# Antibody variants against a DUF3795 domain-containing protein

Target, DUF3795 domain-containing protein: MARSRPNPGRQSLIRNSSSSPKTFSQRRFMEEEIISVCGLLCSSCDIMEATTKKEVAQRIVDWFRKEQDQEVNIEDIKCDGCRGDRTMHWSPDCWILKCCVDDRGLDYCNECADFPCQKLIDWSKESKGYAHALERLKELKRNPS

Starting Fv, with heavy (HC) and light (LC) chains each numbered sequentially: VH: QVQLQESGPGLVKPSETLSLTCTVSGFPVSRYDNHWVRQAPGKGLEWLGVIDNEGLKHYNTPFTSRLTISVDTSKNQFSLKLSSVTAADTAVYYCAREDDDPLPHWGQGTLVTVSS VL: EIVLTQSPDFQSVTPKEKVTITCRASQSINSNLHWYQQKPDQSPKLLIKHASKLESGIPSRFSGSGSGTDFTLTINSLEAEDAATYYCQQSFIYPLTFGQGTKLEIK

Backbone model:
Amino acid sequence: MARSRPNPGRQSLIRNSSSSPKTFSQRRFMEEEIISVCGLLCSSCDIMEATTKKEVAQRIVDWFRKEQDQEVNIEDIKCDGCRGDRTMHWSPDCWILKCCVDDRGLDYCNECADFPCQKLIDWSKESKGYAHALERLKELKRNPS
Amino acid sequence: QVQLQESGPGLVKPSETLSLTCTVSGFPVSRYDNHWVRQAPGKGLEWLGVIDNEGLKHYNTPFTSRLTISVDTSKNQFSLKLSSVTAADTAVYYCAREDDDPLPHWGQGTLVTVSS
Amino acid sequence: EIVLTQSPDFQSVTPKEKVTITCRASQSINSNLHWYQQKPDQSPKLLIKHASKLESGIPSRFSGSGSGTDFTLTINSLEAEDAATYYCQQSFIYPLTFGQGTKLEIK
Repeated sequence: MARSRPNPGRQSLIRNSSSSPKTFSQRRFMEEEIISVCGLLCSSCDIMEATTKKEVAQRIVDWFRKEQDQEVNIEDIKCDGCRGDRTMHWSPDCWILKCCVDDRGLDYCNECADFPCQKLIDWSKESKGYAHALERLKELKRNPS
Repeated sequence: QVQLQESGPGLVKPSETLSLTCTVSGFPVSRYDNHWVRQAPGKGLEWLGVIDNEGLKHYNTPFTSRLTISVDTSKNQFSLKLSSVTAADTAVYYCAREDDDPLPHWGQGTLVTVSS
Repeated sequence: EIVLTQSPDFQSVTPKEKVTITCRASQSINSNLHWYQQKPDQSPKLLIKHASKLESGIPSRFSGSGSGTDFTLTINSLEAEDAATYYCQQSFIYPLTFGQGTKLEIK
């Protein structure tokens, strides 16, 4: 298990380790949203931001040490998104990424005939951030742009 | 200065719909996660649900079939509707704004009594 | 659903004494635990956020500690105005949940 590198619960890290939601909300509204295959907001993800900003990466390392009693390699604090360079992904063995992109050739889980599948539902219950991600995909399916 | 204030009828008949509005000022309602919490007389706090800064909603499990939270950005308000009420829904209802997870801003609360 | 269990349910305390209230989560919530004070006929008031961070405007006699499953609220020199009910609340997993409350009275 990669508990020394938490699976994509990154929404909770973003909300707990960075500026208030209202600050991120204004920044996010000024930029295009990047949504992962599972519904997480990559455009608001501190792991993705840390890929190019070392001070953000260091704050994440400090968070793991303090909150998880874990040392993580700062060079591993990187993510190029689910549709980017897989070697630059925070969780390259993510089962959602493998299922959605590699096995089914989809851009998002809400394009799947089985959406929302039971594995995704169970995953969404592991944190507030994952629950938010699933709900975002449901809303996009109900109200496509 | 951030302010929230609940409004709505204080008395609701059993089986009808409880409807409350939270009017907010000092911030745009659509920029924050806004919550409803209630407290039955002499009891603890019970979280009902949230509408987030994208308009997405999450409800506490016992209320998923009866609860609707909505937002009206033009009036800077968010609202609660709870259908099919019983005496067990008698409580003080609070609206609250989240700041990066905790709830530092609360309305004064409004007592809603469910009685024939 | 994460159950938060506070201890004690009730405590009668002499002014100037140190008071400790605990909150135990049914599973790890990291530091996603917040403490509130509620006086009769008032709204809850945030005291401690993210387990240990003092909210602006709260007296320094209040402090919080813990992570994972075991959390503590401490009042180092109790004042008469601290008579209230105290709640812990987790923000890690929906549904958000509160502890059952700890009522403090002054002797």

All structures and binding effects here are computed estimates that await confirmation by experiment.

## LC F92Y/Y94W

Problem: What happens when two aromatic residues in CDR-L3 are enlarged?

Solution: Predicted affinity decreases. In the starting design, LC F92 forms a backbone-to-backbone hydrogen bond with target K128, and LC Y94 rests against target K128 and A131. The mutant cannot be placed reliably on the target, so crowding by the larger rings is only a possibility.

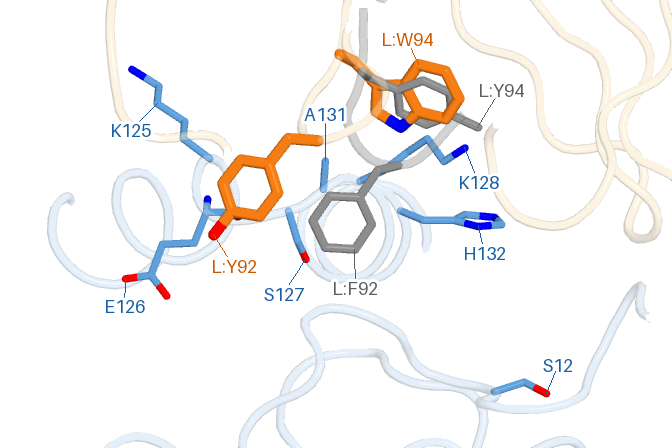
LC F92Y/Y94W near target K128, A131 and H132, with old side chains in gray, new ones in orange and target residues in blue. Only one of the repeated predictions is pictured each time, with dashes for its possible hydrogen bonds; the text counts only contacts that most of the models share.

## HC E98R and LC Y94L

Problem: How does a charge reversal in CDR-H3 fare alongside a leucine in CDR-L3?

Solution: The pair is expected to reduce affinity. HC E98 forms a salt bridge with target K128, which arginine would probably repel. Leucine also removes the LC Y94 ring beside that same lysine. Either change could be responsible, and the mutant has no dependable modelled complex.

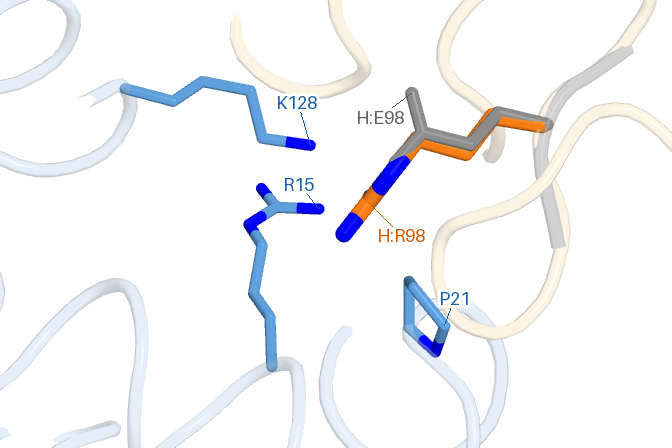
HC E98R, overlaid on the earlier pose, with target R15, P21 and K128.

## HC N53W

Problem: What does a bulky tryptophan do in place of this CDR-H2 asparagine?

Solution: Predicted affinity is lower. HC N53 only grazes target S25, R28 and F29. Tryptophan offers more surface to bury, but the mutant's placement is uncertain and the contacts do not explain the loss.

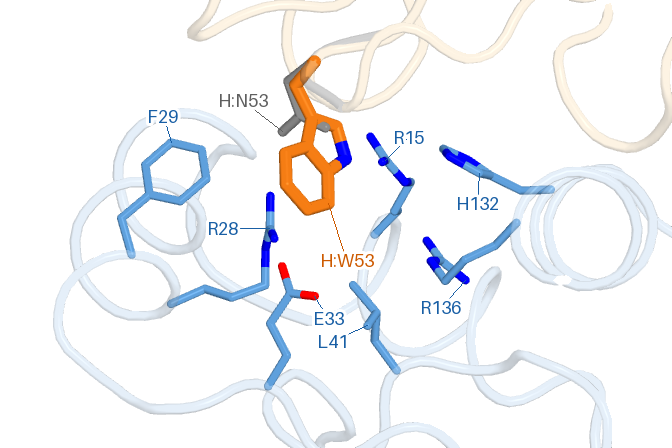
HC N53W, overlaid on the earlier pose, with target R28, F29 and L41.

## HC R97Q and LC N32Q

Problem: What follows from putting glutamine into both CDR-H3 and CDR-L1?

Solution: Predicted affinity decreases, so the starting design remains the best design so far. HC R97 has no persistent target contact, and LC N32 just brushes target N16. No reliable binding mode emerges for the mutant. An effect on loop shape is conceivable, but these sparse contacts offer no explanation.

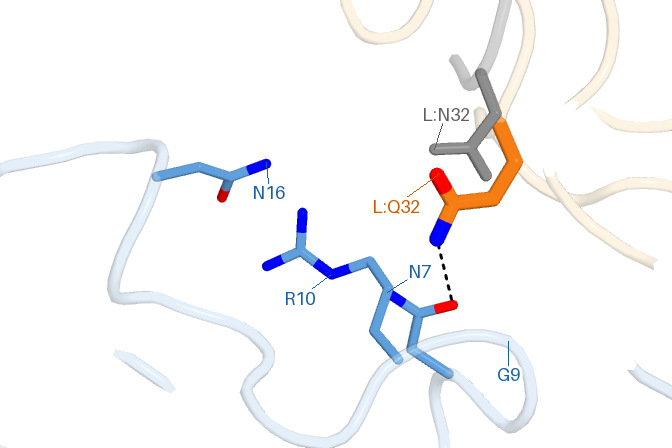
LC N32Q with target N7, R10 and N16.

## HC N53W and LC F92N

Problem: How does the CDR-H2 tryptophan fare when a CDR-L3 phenylalanine also becomes asparagine?

Solution: Predicted affinity increases, and both changes are carried forward. The antibody shifts on the target, and HC W53 settles against target L41, a suitable hydrophobic partner. LC N92 retains the backbone hydrogen bond to target K128, which needs no aromatic ring.

Since HC N53W alone was unfavorable, LC F92N makes the difference when tryptophan is present. Perhaps the smaller, polar side chain permits the shift, although its effect without tryptophan is untested here.

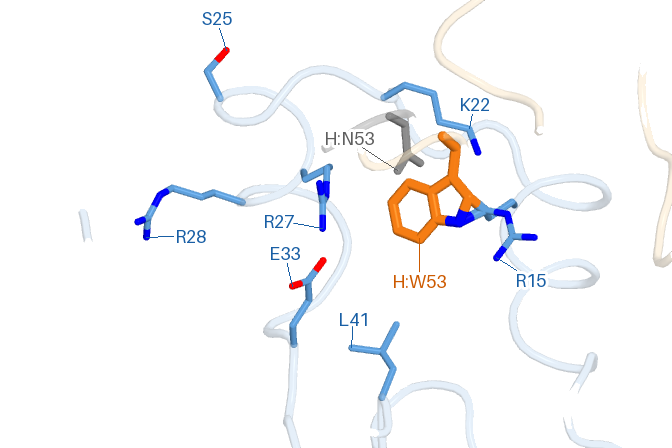
HC N53W with target S25, R28 and L41.

## HC W53Y/L56Y

Problem: What is the effect of tyrosine at both of these CDR-H2 positions?

Solution: Predicted affinity is much lower than for the best design so far. HC W53 contacts target L41, while HC L56 lies along a target helix at E135, R136 and E139. Tyrosine may fit one or both surfaces poorly, but the mutant cannot be positioned with confidence and the two effects cannot be separated.

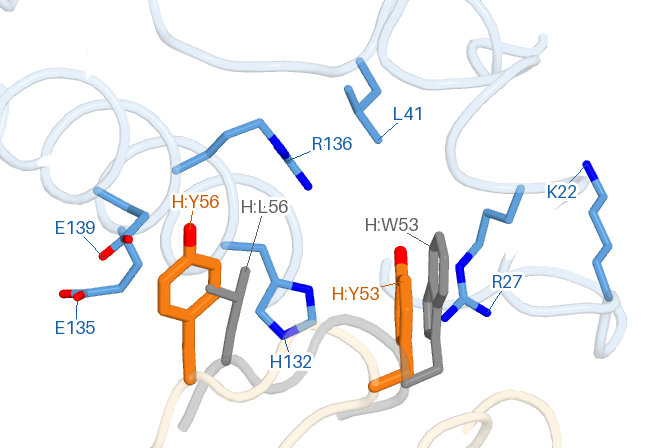
HC W53Y/L56Y with target L41, E135, R136 and E139.

## HC E54D

Problem: What happens if a CDR-H2 acid keeps its charge but loses one methylene group?

Solution: Predicted affinity decreases sharply. HC E54 forms a salt bridge with target R136 while lying close to the negatively charged target E33. Aspartate may be too short to reach the arginine well, yet still feel the repulsion. The mutant's geometry is unresolved, but this single change suggests that charge alone is not enough.

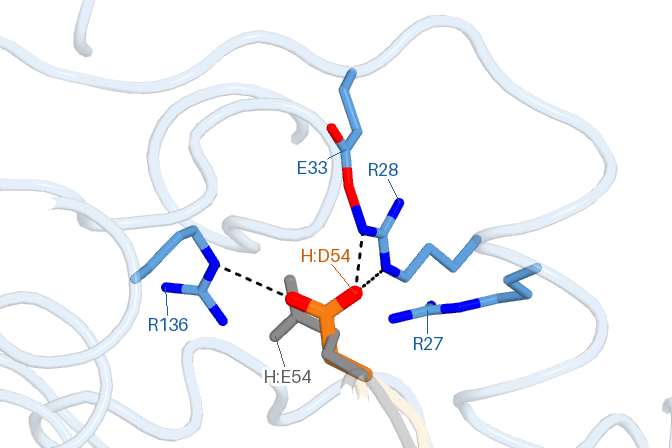
HC E54D with target E33 and R136.

## HC S30E and LC I93Y

Problem: How does the antibody respond to an acid in CDR-H1 and another aromatic ring in CDR-L3?

Solution: These changes are expected to reduce affinity greatly. HC S30 makes no lasting target contact, whereas LC I93 sits against target E126. Tyrosine might be too bulky there, or the added charge might be unfavorable. With no trustworthy complex for the mutant, the cause stays open.

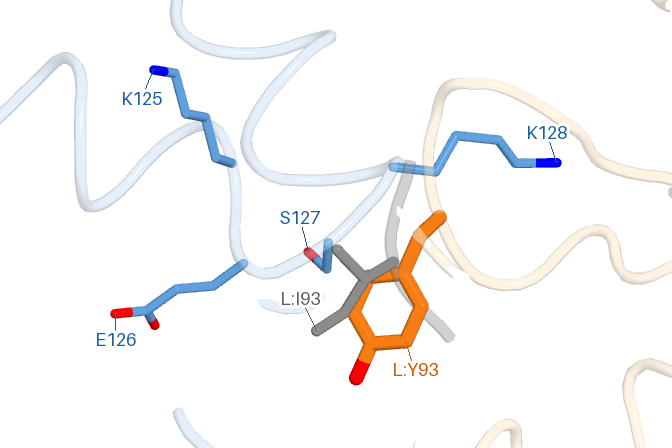
LC I93Y with target K125, E126, S127 and K128.

## LC Y94W

Problem: What does this CDR-L3 tryptophan do as the only change to the best design so far?

Solution: Predicted affinity is far lower. LC Y94 now nestles against target K128, A131 and H132 and hydrogen-bonds to that histidine. Tryptophan is larger and lacks the hydroxyl, so it probably cannot reproduce this fit. No convincing binding arrangement is found for it.

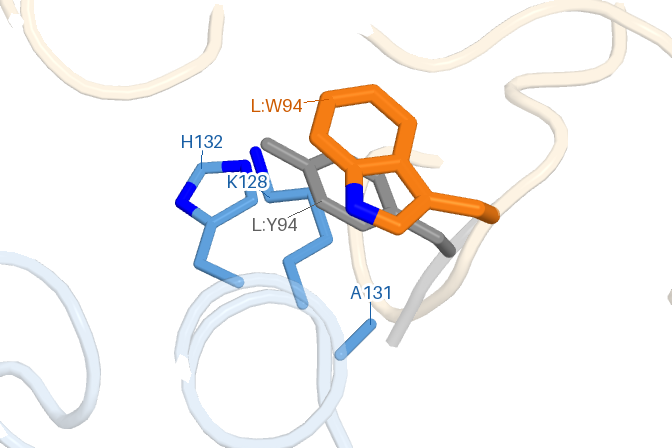
LC Y94W with target K128, A131 and H132.

## HC R31S/H58R

Problem: What results from removing an arginine in CDR-H1 and adding one in CDR-H2?

Solution: A large decrease in predicted affinity follows. HC R31 contacts target S19 and hydrogen-bonds to the backbone of target S20, which serine is unlikely to reach. HC H58 lies against target A131, H132 and E135, where a long, flexible arginine may fit less well than a compact ring. Both explanations are tentative because the mutant's placement is unreliable.

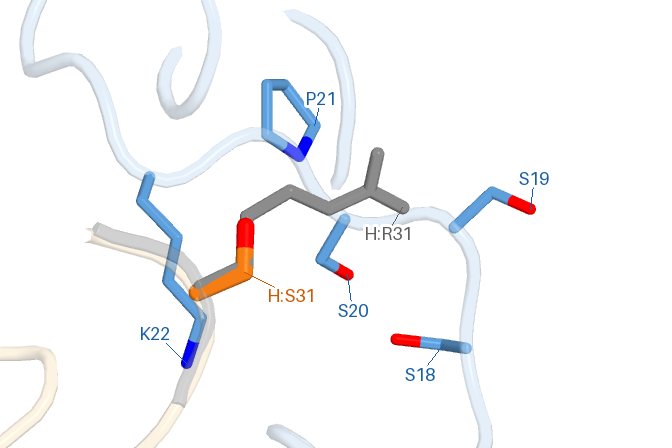
HC R31S, overlaid on the earlier pose, with target S19, S20 and P21.

## HC P104D

Problem: What happens when a CDR-H3 proline becomes aspartate?

Solution: The change is expected to enhance affinity and is kept. Neither residue touches the target consistently, so direct contacts do not explain the gain. The antibody does shift, and replacing the rigid proline may let CDR-H3 adopt a more suitable shape.

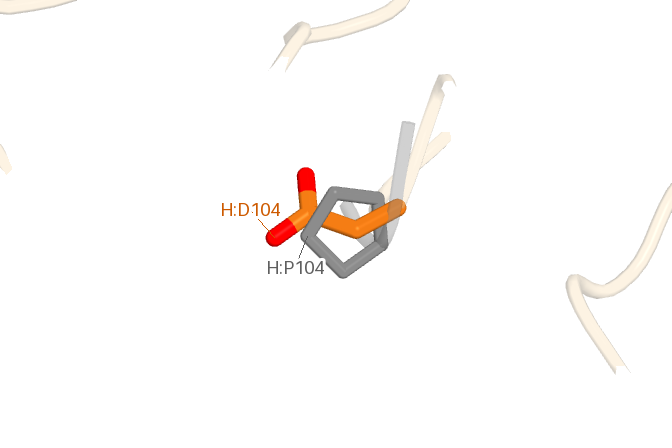
HC P104D, with no target residue close enough to be drawn.

## HC D100K and LC S91N

Problem: How does an acid-to-lysine swap in CDR-H3 combine with an asparagine in CDR-L3?

Solution: Predicted affinity is lower. Beforehand, HC D100 lightly touches target R15 and N16, and LC S91 skims target K128. The mutant adopts a different binding mode in which neither new residue holds a steady contact. Lysine may be unwelcome near the target's arginines, though the LC change could also contribute.

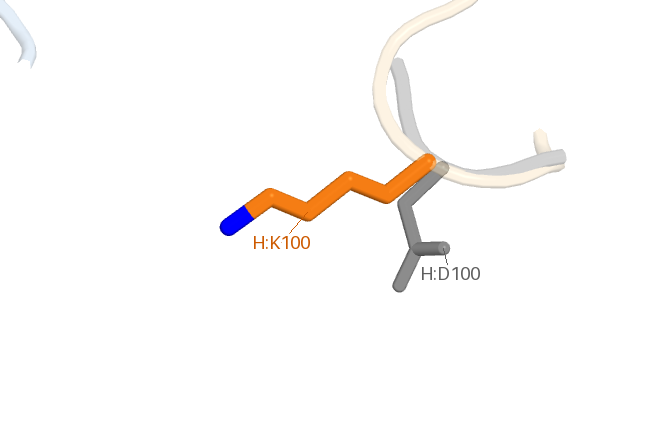
HC D100K, with the earlier antibody overlaid on the new pose and no target residue close enough to be drawn.

## HC K57I

Problem: What is the effect of exchanging a CDR-H2 lysine for a branched hydrophobic residue?

Solution: Predicted affinity decreases. Both side chains make only glancing contact with target E135, so the contacts reveal little. Lysine may provide a longer-range attraction to that glutamate, which isoleucine cannot.

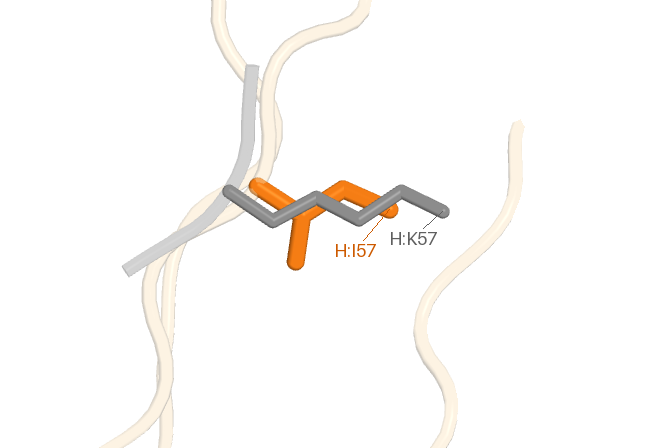
HC K57I, with no target residue close enough to be drawn.

## HC W53H and LC I93V

Problem: What happens when side chains in both CDR-H2 and CDR-L3 become smaller?

Solution: Predicted affinity increases greatly, and both changes are carried forward. HC H53 rests against target I14, whereas tryptophan contacted target L41. LC V93 only skims target K125 through K128, where isoleucine pressed against E126 and S127.

The antibody shifts and gains contacts elsewhere. HC D33 hydrogen-bonds to target Q11, while HC D101 lies against target R10 and hydrogen-bonds to the Q11 backbone. The smaller residues may make room to engage this target loop, but neither can be credited alone.

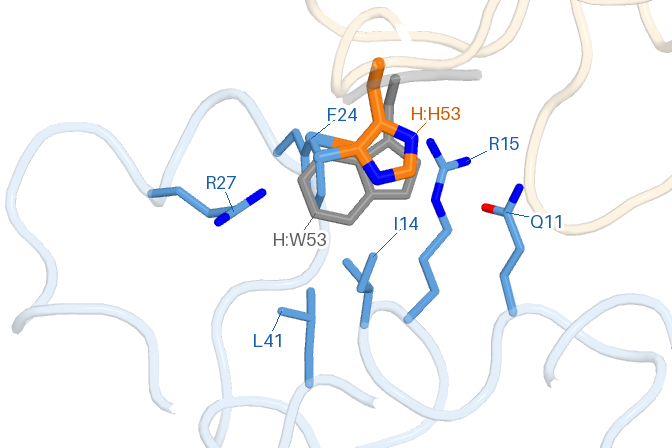
HC W53H with target Q11, I14 and L41.

## HC D100E and LC N30R

Problem: How does a longer acid in CDR-H3 fare together with an arginine in CDR-L1?

Solution: Predicted affinity is much lower. In the best design so far, HC D100 forms a salt bridge with target R10, and LC N30 contacts target W63 and hydrogen-bonds to Q68. In the shifted mutant, HC E100 merely grazes target S20 and P21, and LC R30 grazes target S127.

The hydrogen bonds from HC D33 and D101 to target Q11 also disappear, as does that from the LC S31 backbone to target E67. New contacts of HC H58 with target H132 and LC V93 with target S127 apparently fail to compensate.

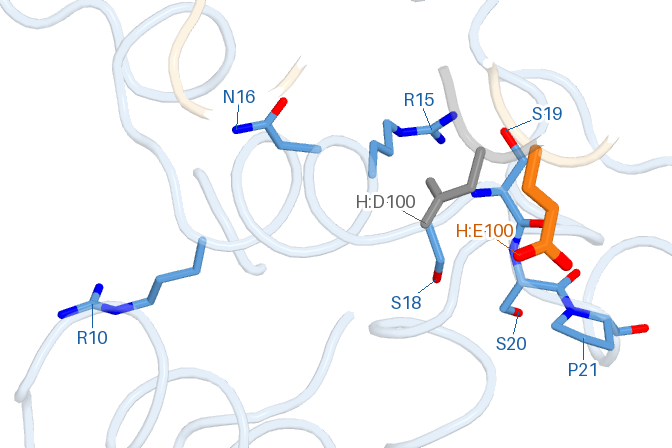
HC D100E with target R10, S20 and P21.

## HC H58W and LC H50Q

Problem: What follows from replacing histidines in CDR-H2 and CDR-L2?

Solution: The pair is expected to reduce affinity substantially. HC W58 keeps the contacts with target A131 and E135 and adds H132. However, LC H50 lay against target R10 and hydrogen-bonded to it, whereas LC Q50 only brushes target N16. As the antibody shifts, HC D33 and D101 lose their bonds to target Q11, and HC D101 no longer rests against target R10. Losing hold of this loop probably outweighs the added helix contact, whichever change causes it.

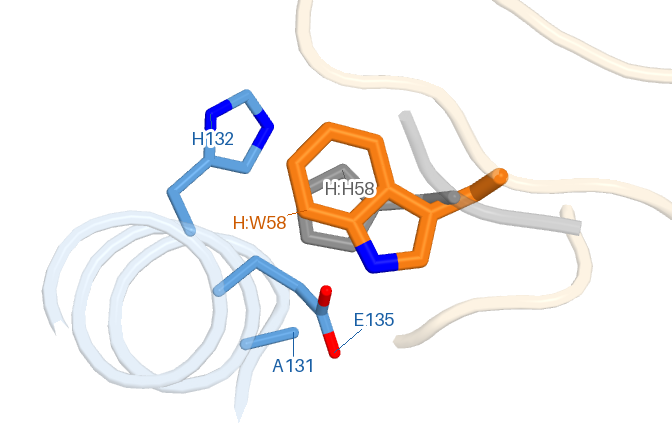
HC H58W with target A131, H132 and E135.

## What this target wants from a binder

The best design overall carries HC N53H/P104D and LC F92N/I93V, and its predicted affinity is much higher than that of the starting design.

Its sequence is: VH: QVQLQESGPGLVKPSETLSLTCTVSGFPVSRYDNHWVRQAPGKGLEWLGVIDHEGLKHYNTPFTSRLTISVDTSKNQFSLKLSSVTAADTAVYYCAREDDDPLDHWGQGTLVTVSS VL: EIVLTQSPDFQSVTPKEKVTITCRASQSINSNLHWYQQKPDQSPKLLIKHASKLESGIPSRFSGSGSGTDFTLTINSLEAEDAATYYCQQSNVYPLTFGQGTKLEIK

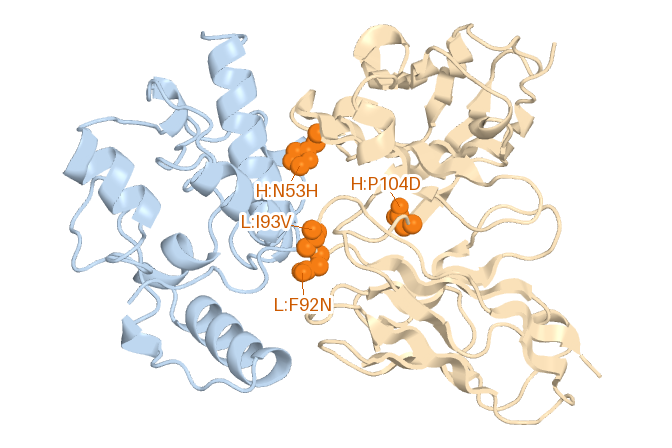
The whole final complex, with the target in pale blue, the antibody in pale orange and side chains that differ from the start as orange spheres.

The predictions favor acids of suitable length facing the target's basic residues: HC E98 and D101 at target K128, HC E54 at target R136, and HC D100 at target R10. They also favor polar partners for the target loop around R10 and Q11, supplied by HC D33, E98 and D101 and LC H50, with LC N32 bonding to target N7. Small polar LC N30 and S31 add hydrogen bonds to target Q68 and E67.

Along the target helix from K128 to E139, the modelled interface rests on a tyrosine at LC 94 and an aspartate at HC 52, both bonded to target H132, together with a leucine at HC 56 and a compact histidine at HC 58. In the combinations tried, the predictions prefer histidine at HC 53, modest side chains at LC 92 and 93, lysine at HC 57 and aspartate over proline at HC 104.

The clearest changes to avoid, each predicted to be very costly on its own, are shortening HC E54 and enlarging LC Y94 to tryptophan. Paired changes also argue, less directly, against reversing the CDR-H3 acids or adding bulk at the expense of contacts with target R10 and Q11.